The site on this target, a glycosyltransferase family 2 protein from Microbacteriaceae, posed a mixed chemical problem: a largely hydrophobic strand lay beside helices carrying both nonpolar and charged side chains. The binder was a 125-residue nanobody (VHH).

Target sequence: MSDPLLSVVIPVHDAAPWIGELLDSVLDQDVEAMEVLVVDDRSSDETAGIIASFRARDPRVQHLRSDAPGGAAARNTGATAARG

Starting design: QVQLQESGGGLVQPGGSLRLSCAASGFTSNIYAMGWFRQAPGKEREFVAASFRINGRTNYADSVKGRFTISTDNAKNTVYLQMNSLNSGDTAVYYCAAYTFERGTRRIILFIKYWGQGTQVTVSS

A model of the two together, with the target as the first chain:
């Protein structure tokens, strides 16, 4: 049973100020068969480091790099990668 | 879709206070968090504060912590920003944001951020 019931796609760009609280809130939901795909639109701040800390503690979190700039491209990257 | 309407901006003296409001309308049941960003002339838009609906947690930019307080009235889908001890560095257009999770195709949930049109805050020096 490797496929999740739910795929949550989160596009981010320079999201260090808010991504940690968002991920805490999402992961605190009682949905164990969930994958969380954080799609990084070329952040230059601490975003990647924060995502890495969550990945170390919760295997549901993935960090993807967006195919192209912009929120729509990041959502498409995540939707293509999603297994849900 | 979500529409956001800010109010409460204006001109204030240094050390003064203002309270901003932002009311959400439209498809508001999927709002997960509401918050504030600001953009000063010649600068990039920056995070100010957010309130997360499900757990009641709040987060603040370091530059406003201790001076600004975010609060919500979830029954009215409204977020407030109480701004105290204002200084010239707080002069900016303040934008309301709503953070939503919306169902996509299959079993995919999409995070979408909506923006208001902004309200001007000017701290005279």
């Amino acid at each position: 049973m490797s496929d999740p019931l739910l795929s949550v796609v989160i596009p981010v760009h320079d999201a260090a100020p808010w991504i940690g609280e968002l991920l805490d809130s999402v992961l605190d939901q009682d949905v164990e068969a969930m994958e969380v795909l954080v799609v990084d639109d070329r952040s230059s701040d601490e975003t990647a480091g924060i995502i890495a800390s969550f990945r170390a503690r919760d295997p549901r979190v993935q960090h993807l790099r967006s195919d192209a700039p912009g929120g729509a491209a990041a959502r498409n990257t995540g939707a293509t990668a999603a297994r849900g | 879709q979500v529409q956001l309407q800010e109010s409460g901006g204006g001109l204030v003296q240094p050390g003064g206070s203002l309270r901003l409001s932002c009311a959400a309308s439209g498809f508001t049941s999927n709002i997960y968090a509401m918050g504030w960003f600001r953009q000063a002339p010649g600068k990039e838009r920056e995070f100010v504060a957010a309130s997360f609906r499900i757990n009641g947690r709040t987060n603040y930019a370091d530059s406003v912590k201790g001076r600004f307080t975010i609060s919500t009235d979830n029954a009215k889908n409204t977020v407030y920003l109480q701004m105290n001890s204002l200084n010239s560095g707080d002069t900016a257009v303040y934008y309301c944001a709503a953070y939503t999770f919306e169902r996509g195709t299959r079993r995919i949930i999409l995070f979408i951020k909506y923006w208001g049109q902004g309200t001007q805050v000017t701290v005279s020096s």

All structures and changes in binding were computed, not measured. Numbering runs sequentially along each chain, not by an antibody scheme, and residues belong to the binder unless assigned to the target.

## Mutant 1

The binder bearing T58->N/N59->F/R106->G/F111->N was predicted to hold the target less well than the starting design, the first baseline. In CDR3, N111 kept the backbone hydrogen bond to target V9 but lost the ring's packing against target W18 and L22. Positions 59 and 106 also gave up hydrogen bonds, so no single replacement could be blamed.

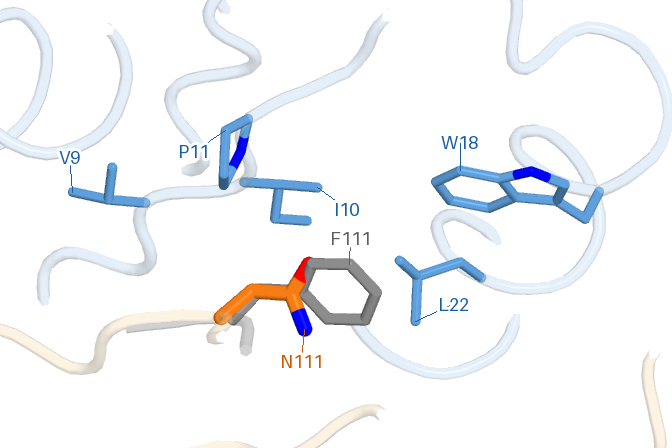
F111->N near target V9, I10, W18 and L22, with the old side chain gray, the new one orange and the target blue. Dashes in these pictures mark polar contacts in a single prediction; the description keeps to bonds found in a majority of the models.

## Mutant 2

In simulations, the F52->G/Y99->R/F101->L/R106->K variant was predicted to bind far less favorably than the baseline. It could not be placed reliably on the target. The three aromatic rings removed had covered target residues including V8, I10, W18 and L22, so lost hydrophobic burial was a plausible cause.

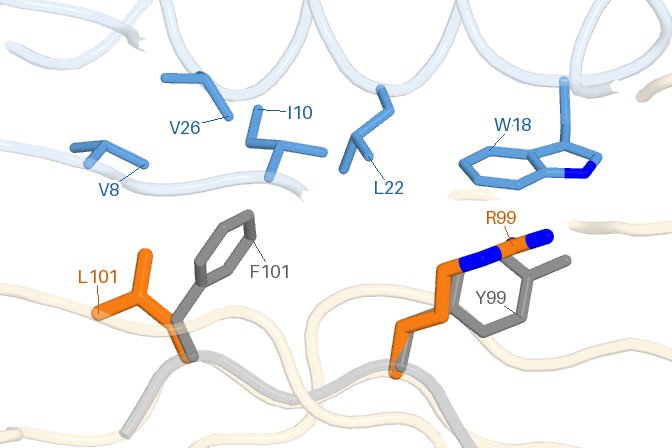
F101->L and Y99->R with target V8, I10, W18 and L22.

## Mutant 3

Predicted binding by the L110->F variant trailed that of the baseline. Leucine had touched target V9 and R75; in a shifted pose, phenylalanine lay against target V8, I10, L22 and V26. Y32, F47 and F101 each lost packing, which may have outweighed the new burial.

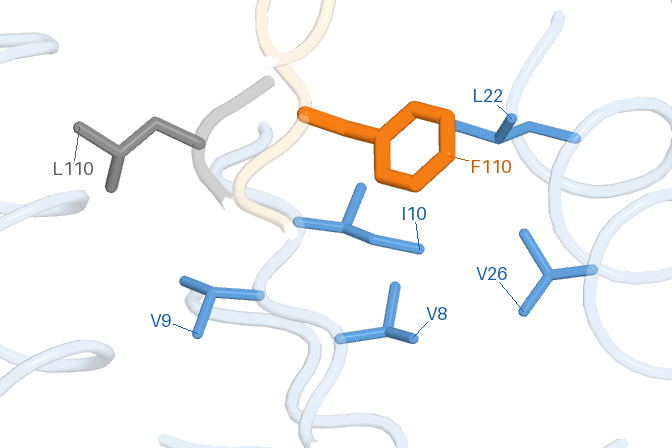
L110->F near target V8, I10, L22 and V26, with the old binder laid onto the new pose.

## Mutant 4

Relative to the baseline, L110->F/I112->E made a better predicted binder, and both replacements were carried forward. The pose shifted, with F110 again in the hydrophobic patch. Where I112 had made no steady contact, E112 touched target P11 and hydrogen-bonded to the backbone of target G71, despite the like charge of target D41 nearby. Since L110->F alone had hurt, the glutamate evidently made the difference.

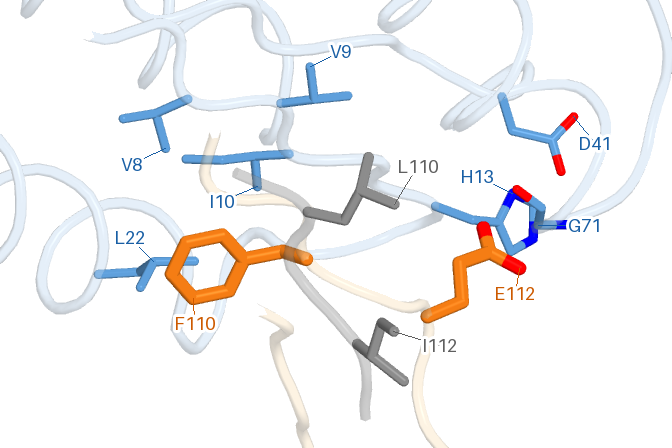
L110->F and I112->E with target V8, I10, L22, D41 and G71.

## Mutant 5

With R107->M/F110->D/E112->Q/K113->H, the modelled binder greatly underperformed the baseline. The pose moved, and D110 only grazed target V9 and R75, consistent with the cost of burying a carboxylate where a ring had been. M107 also lacked the hydrogen bonds that R107 now made to the backbone of target A79, A82 and G84.

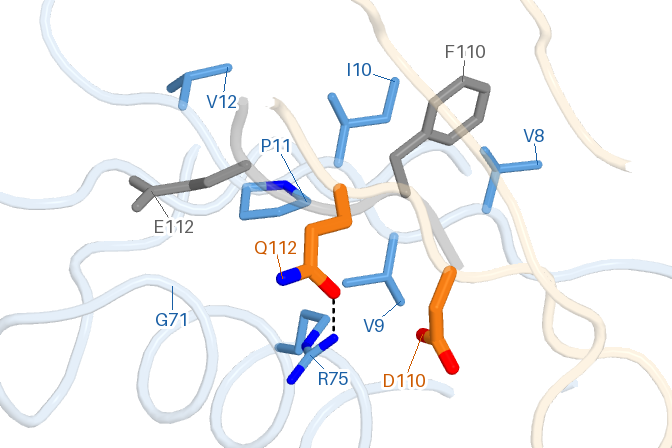
F110->D and E112->Q with target V9, P11, G71 and R75.

## Mutant 6

The binder bearing R107->I/E112->K was expected to stick far less well than the baseline. Position 107 exchanged its hydrogen bonds to target A79, A82 and G84 for backbone pairing with target S7. K112 reversed the glutamate's charge and found no lasting partner. Either change could have mattered.

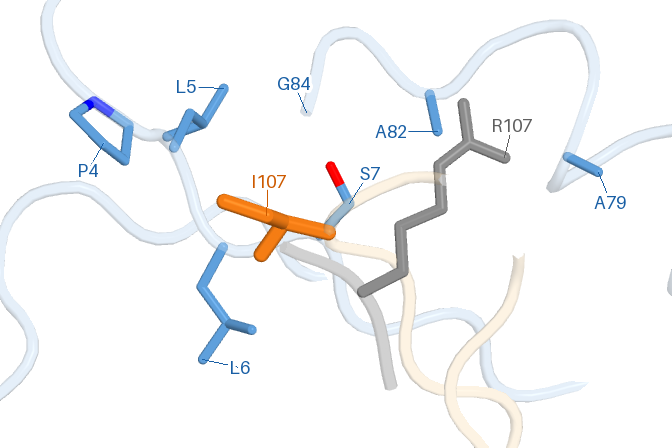
R107->I with target S7, A79, A82 and G84.

## Mutant 7

In the simulated complex, the F110->N/K113->H variant was predicted to bind less favorably than the baseline. As the pose shifted, the small, polar N110 left the hydrophobic patch for target R75, and H113 lost touch with target W18. New contacts from Y99 apparently did not compensate.

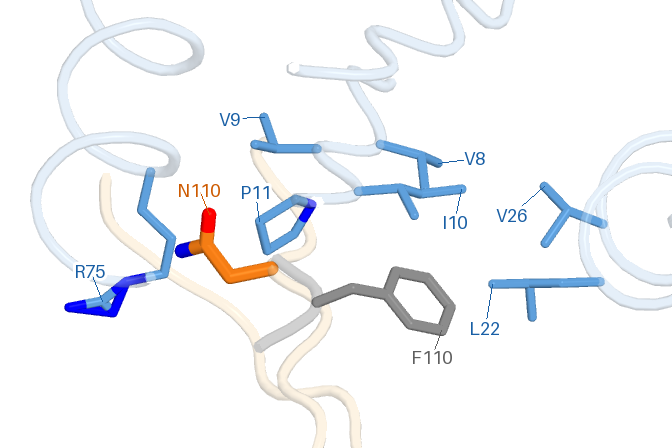
F110->N with target V8, I10, L22 and R75.

## Mutant 8

Computed binding by the Y32->G/F52->N/R107->V/E112->H variant fell far behind that of the baseline. No dependable pose emerged, so the new contacts were unknown. The old rings had covered target W18, E21 and L22, and both old charged residues had made hydrogen bonds, suggesting that too much support went at once.

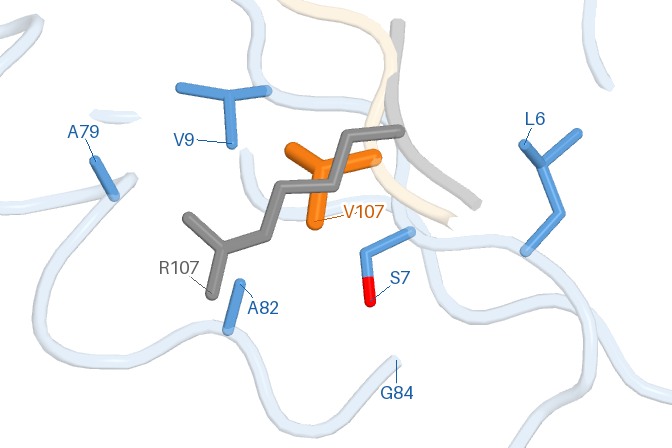
R107->V with target S7, A79, A82 and G84.

## Mutant 9

Compared with the baseline, E112->I/K113->Y gave a poorer predicted binder. Restoring isoleucine removed the glutamate's contacts with target P11 and G71, while position 113 moved from target W18 to P11 in an altered pose. This fitted a preference for glutamate at 112 without isolating it.

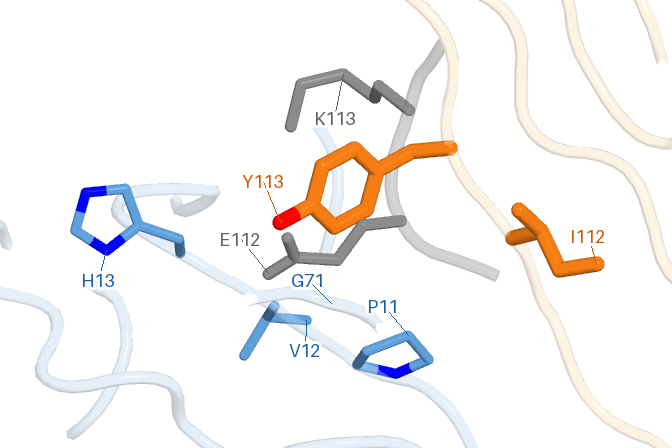
E112->I and K113->Y near target P11 and G71, with the old binder superposed on the new pose.

## Mutant 10

On computational assessment, R107->V/F110->R performed far worse than the baseline. Its placement was uncertain. Arginine was probably a poor match for the nonpolar surface that F110 had covered, and valine's side chain could not supply the hydrogen bonds of R107.

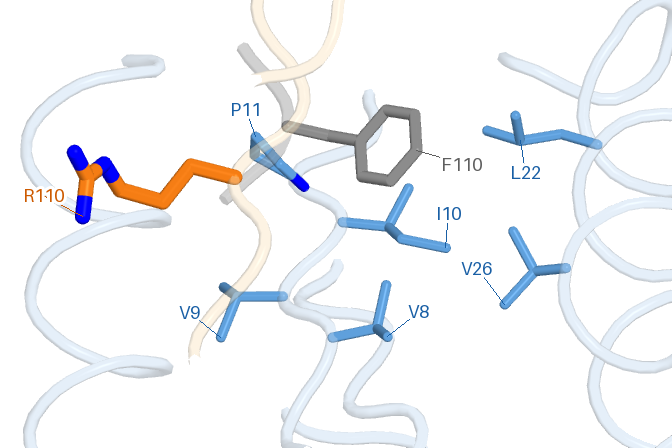
F110->R with target V8, I10, L22 and V26.

## Mutant 11

The binder carrying R57->K/I108->Y was predicted to grip the target less well than the baseline. K57 preserved the salt bridge to target E21, making position 108 the likelier cause. Isoleucine had paired its backbone with target S7 and V9; the bulkier tyrosine lost that pairing and rested against target V9, A79 and A82 in a shifted pose.

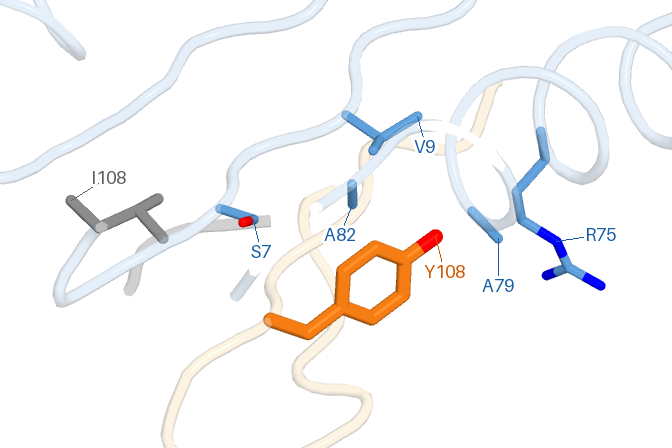
I108->Y near target S7, V9, A79 and A82, with the old binder overlaid on the new pose.

## Mutant 12

From simulations, the R106->K variant was expected to bind about as favorably as the baseline, which was retained. Lysine kept the backbone pairing with target S7 and the packing on target G84. Arginine's hydrogen bond to target P4 disappeared and seemed dispensable.

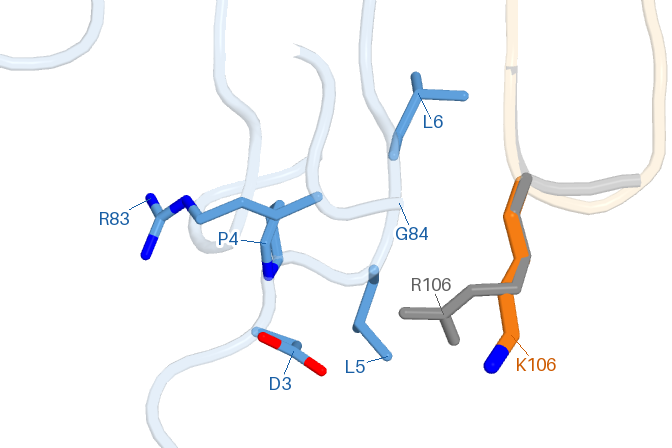
R106->K with target P4, L5 and G84.

## Mutant 13

Predicted binding by the I54->R/T100->A/R106->K/K113->I variant surpassed that of the baseline, and all four replacements were kept. In CDR2, R54 retained contact with target S25 and added a salt bridge to target D28. A100 made no steady contact, K106 only brushed target G84, and I113 stayed on target W18. The salt bridge was a plausible source of the gain, but it was not tested alone, and the pose also moved, returning R107 to backbone pairing with target S7.

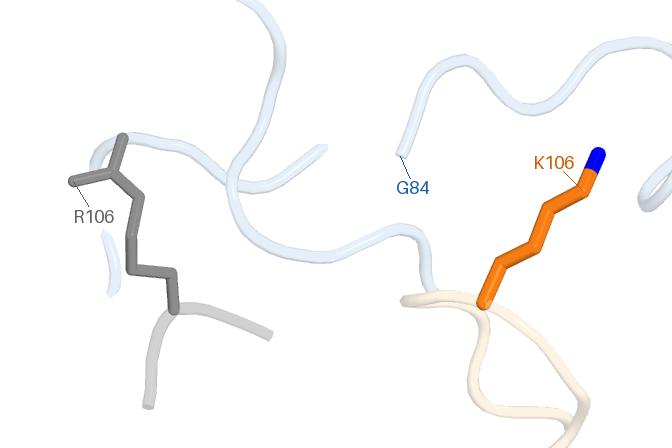
R106->K near target G84, with the old binder laid onto the new pose.

## Mutant 14

Relative to the baseline, F111->I made a better predicted binder and was carried forward. Isoleucine kept the backbone bond to target V9 and the packing on target I10, while trading target L22 for V8. Elsewhere, A33, F37 and A50 gained contact with target W18 as I113 lost it. Beta-branched side chains suit strands, and this smaller one may have let the nanobody settle closer.

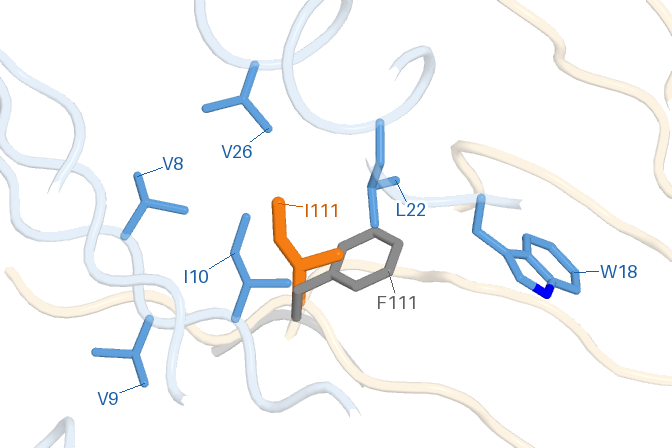
F111->I with target V8, V9, I10, W18 and L22.

## Mutant 15

With E112->R, the modelled binder fell far short of the baseline. By this stage E112 formed a salt bridge with target R75 and touched target P11. Arginine scarcely reached target R75, and the recently gained packing around target W18 vanished. Turning attraction into repulsion was the likely explanation.

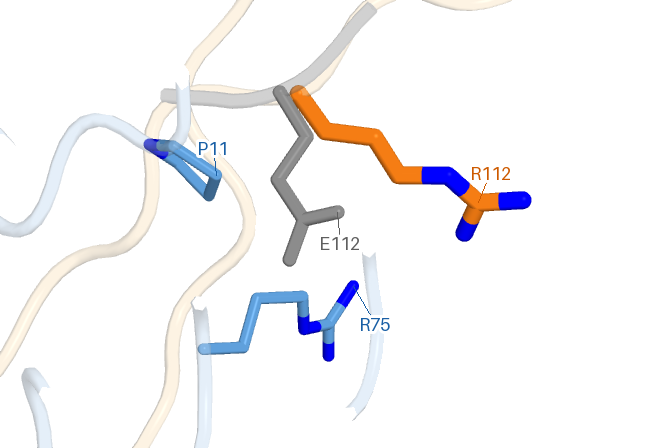
E112->R with target P11 and R75.

## Mutant 16

The binder bearing Y32->H/F52->L/R107->I/I108->L was predicted to stick far less well than the baseline. Position 32 left target L22 and V26, position 52 left target W18 and E21, and R54 lost its salt bridge to target D28. I107 kept arginine's contacts and L108 found new ones, so the damage more probably arose in CDR1 and CDR2.

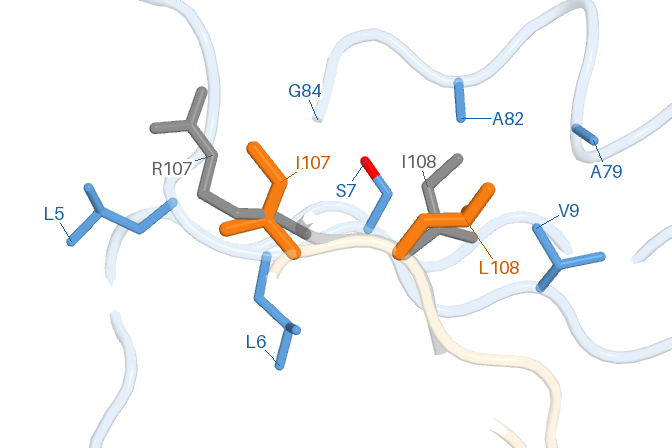
R107->I and I108->L with target L5, S7, A79, A82 and G84.

## The resulting design

The best design was mutant 14, carrying I54->R/T100->A/R106->K/L110->F/F111->I/I112->E/K113->I. It was predicted to bind far better than the start, with a confidently modelled interface.

Final sequence: QVQLQESGGGLVQPGGSLRLSCAASGFTSNIYAMGWFRQAPGKEREFVAASFRRNGRTNYADSVKGRFTISTDNAKNTVYLQMNSLNSGDTAVYYCAAYAFERGTKRIIFIEIYWGQGTQVTVSS

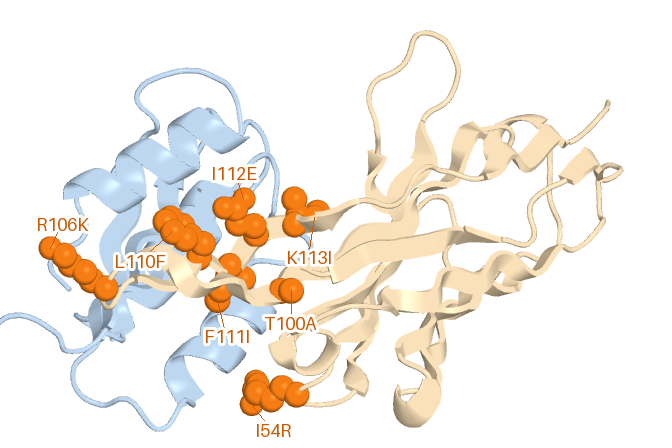
The whole final complex, with the target pale blue, the binder pale orange and side chains that differ from the start as orange spheres.

The predictions favored a CDR3 that paired with the target strand at S7 and V9, through the backbones of binder R107, I109 and I111. Hydrophobic side chains suited positions 108 to 111, with isoleucine preferred over phenylalanine at 111. F110, finally resting on target V9, R75 and A79, was no gain by itself. The clearest charge preference was for glutamate at 112, facing target R75.

Around target W18 and L22, the favored design kept aromatic Y32, F52 and Y99, while R54 and R57 met the acidic surface formed by target E21, D24 and D28; these preferences rested on combined replacements. The predictions argued against a positive charge at 112 and, less directly, against polar or charged residues at 110, tyrosine at 108 and removal of that aromatic cover.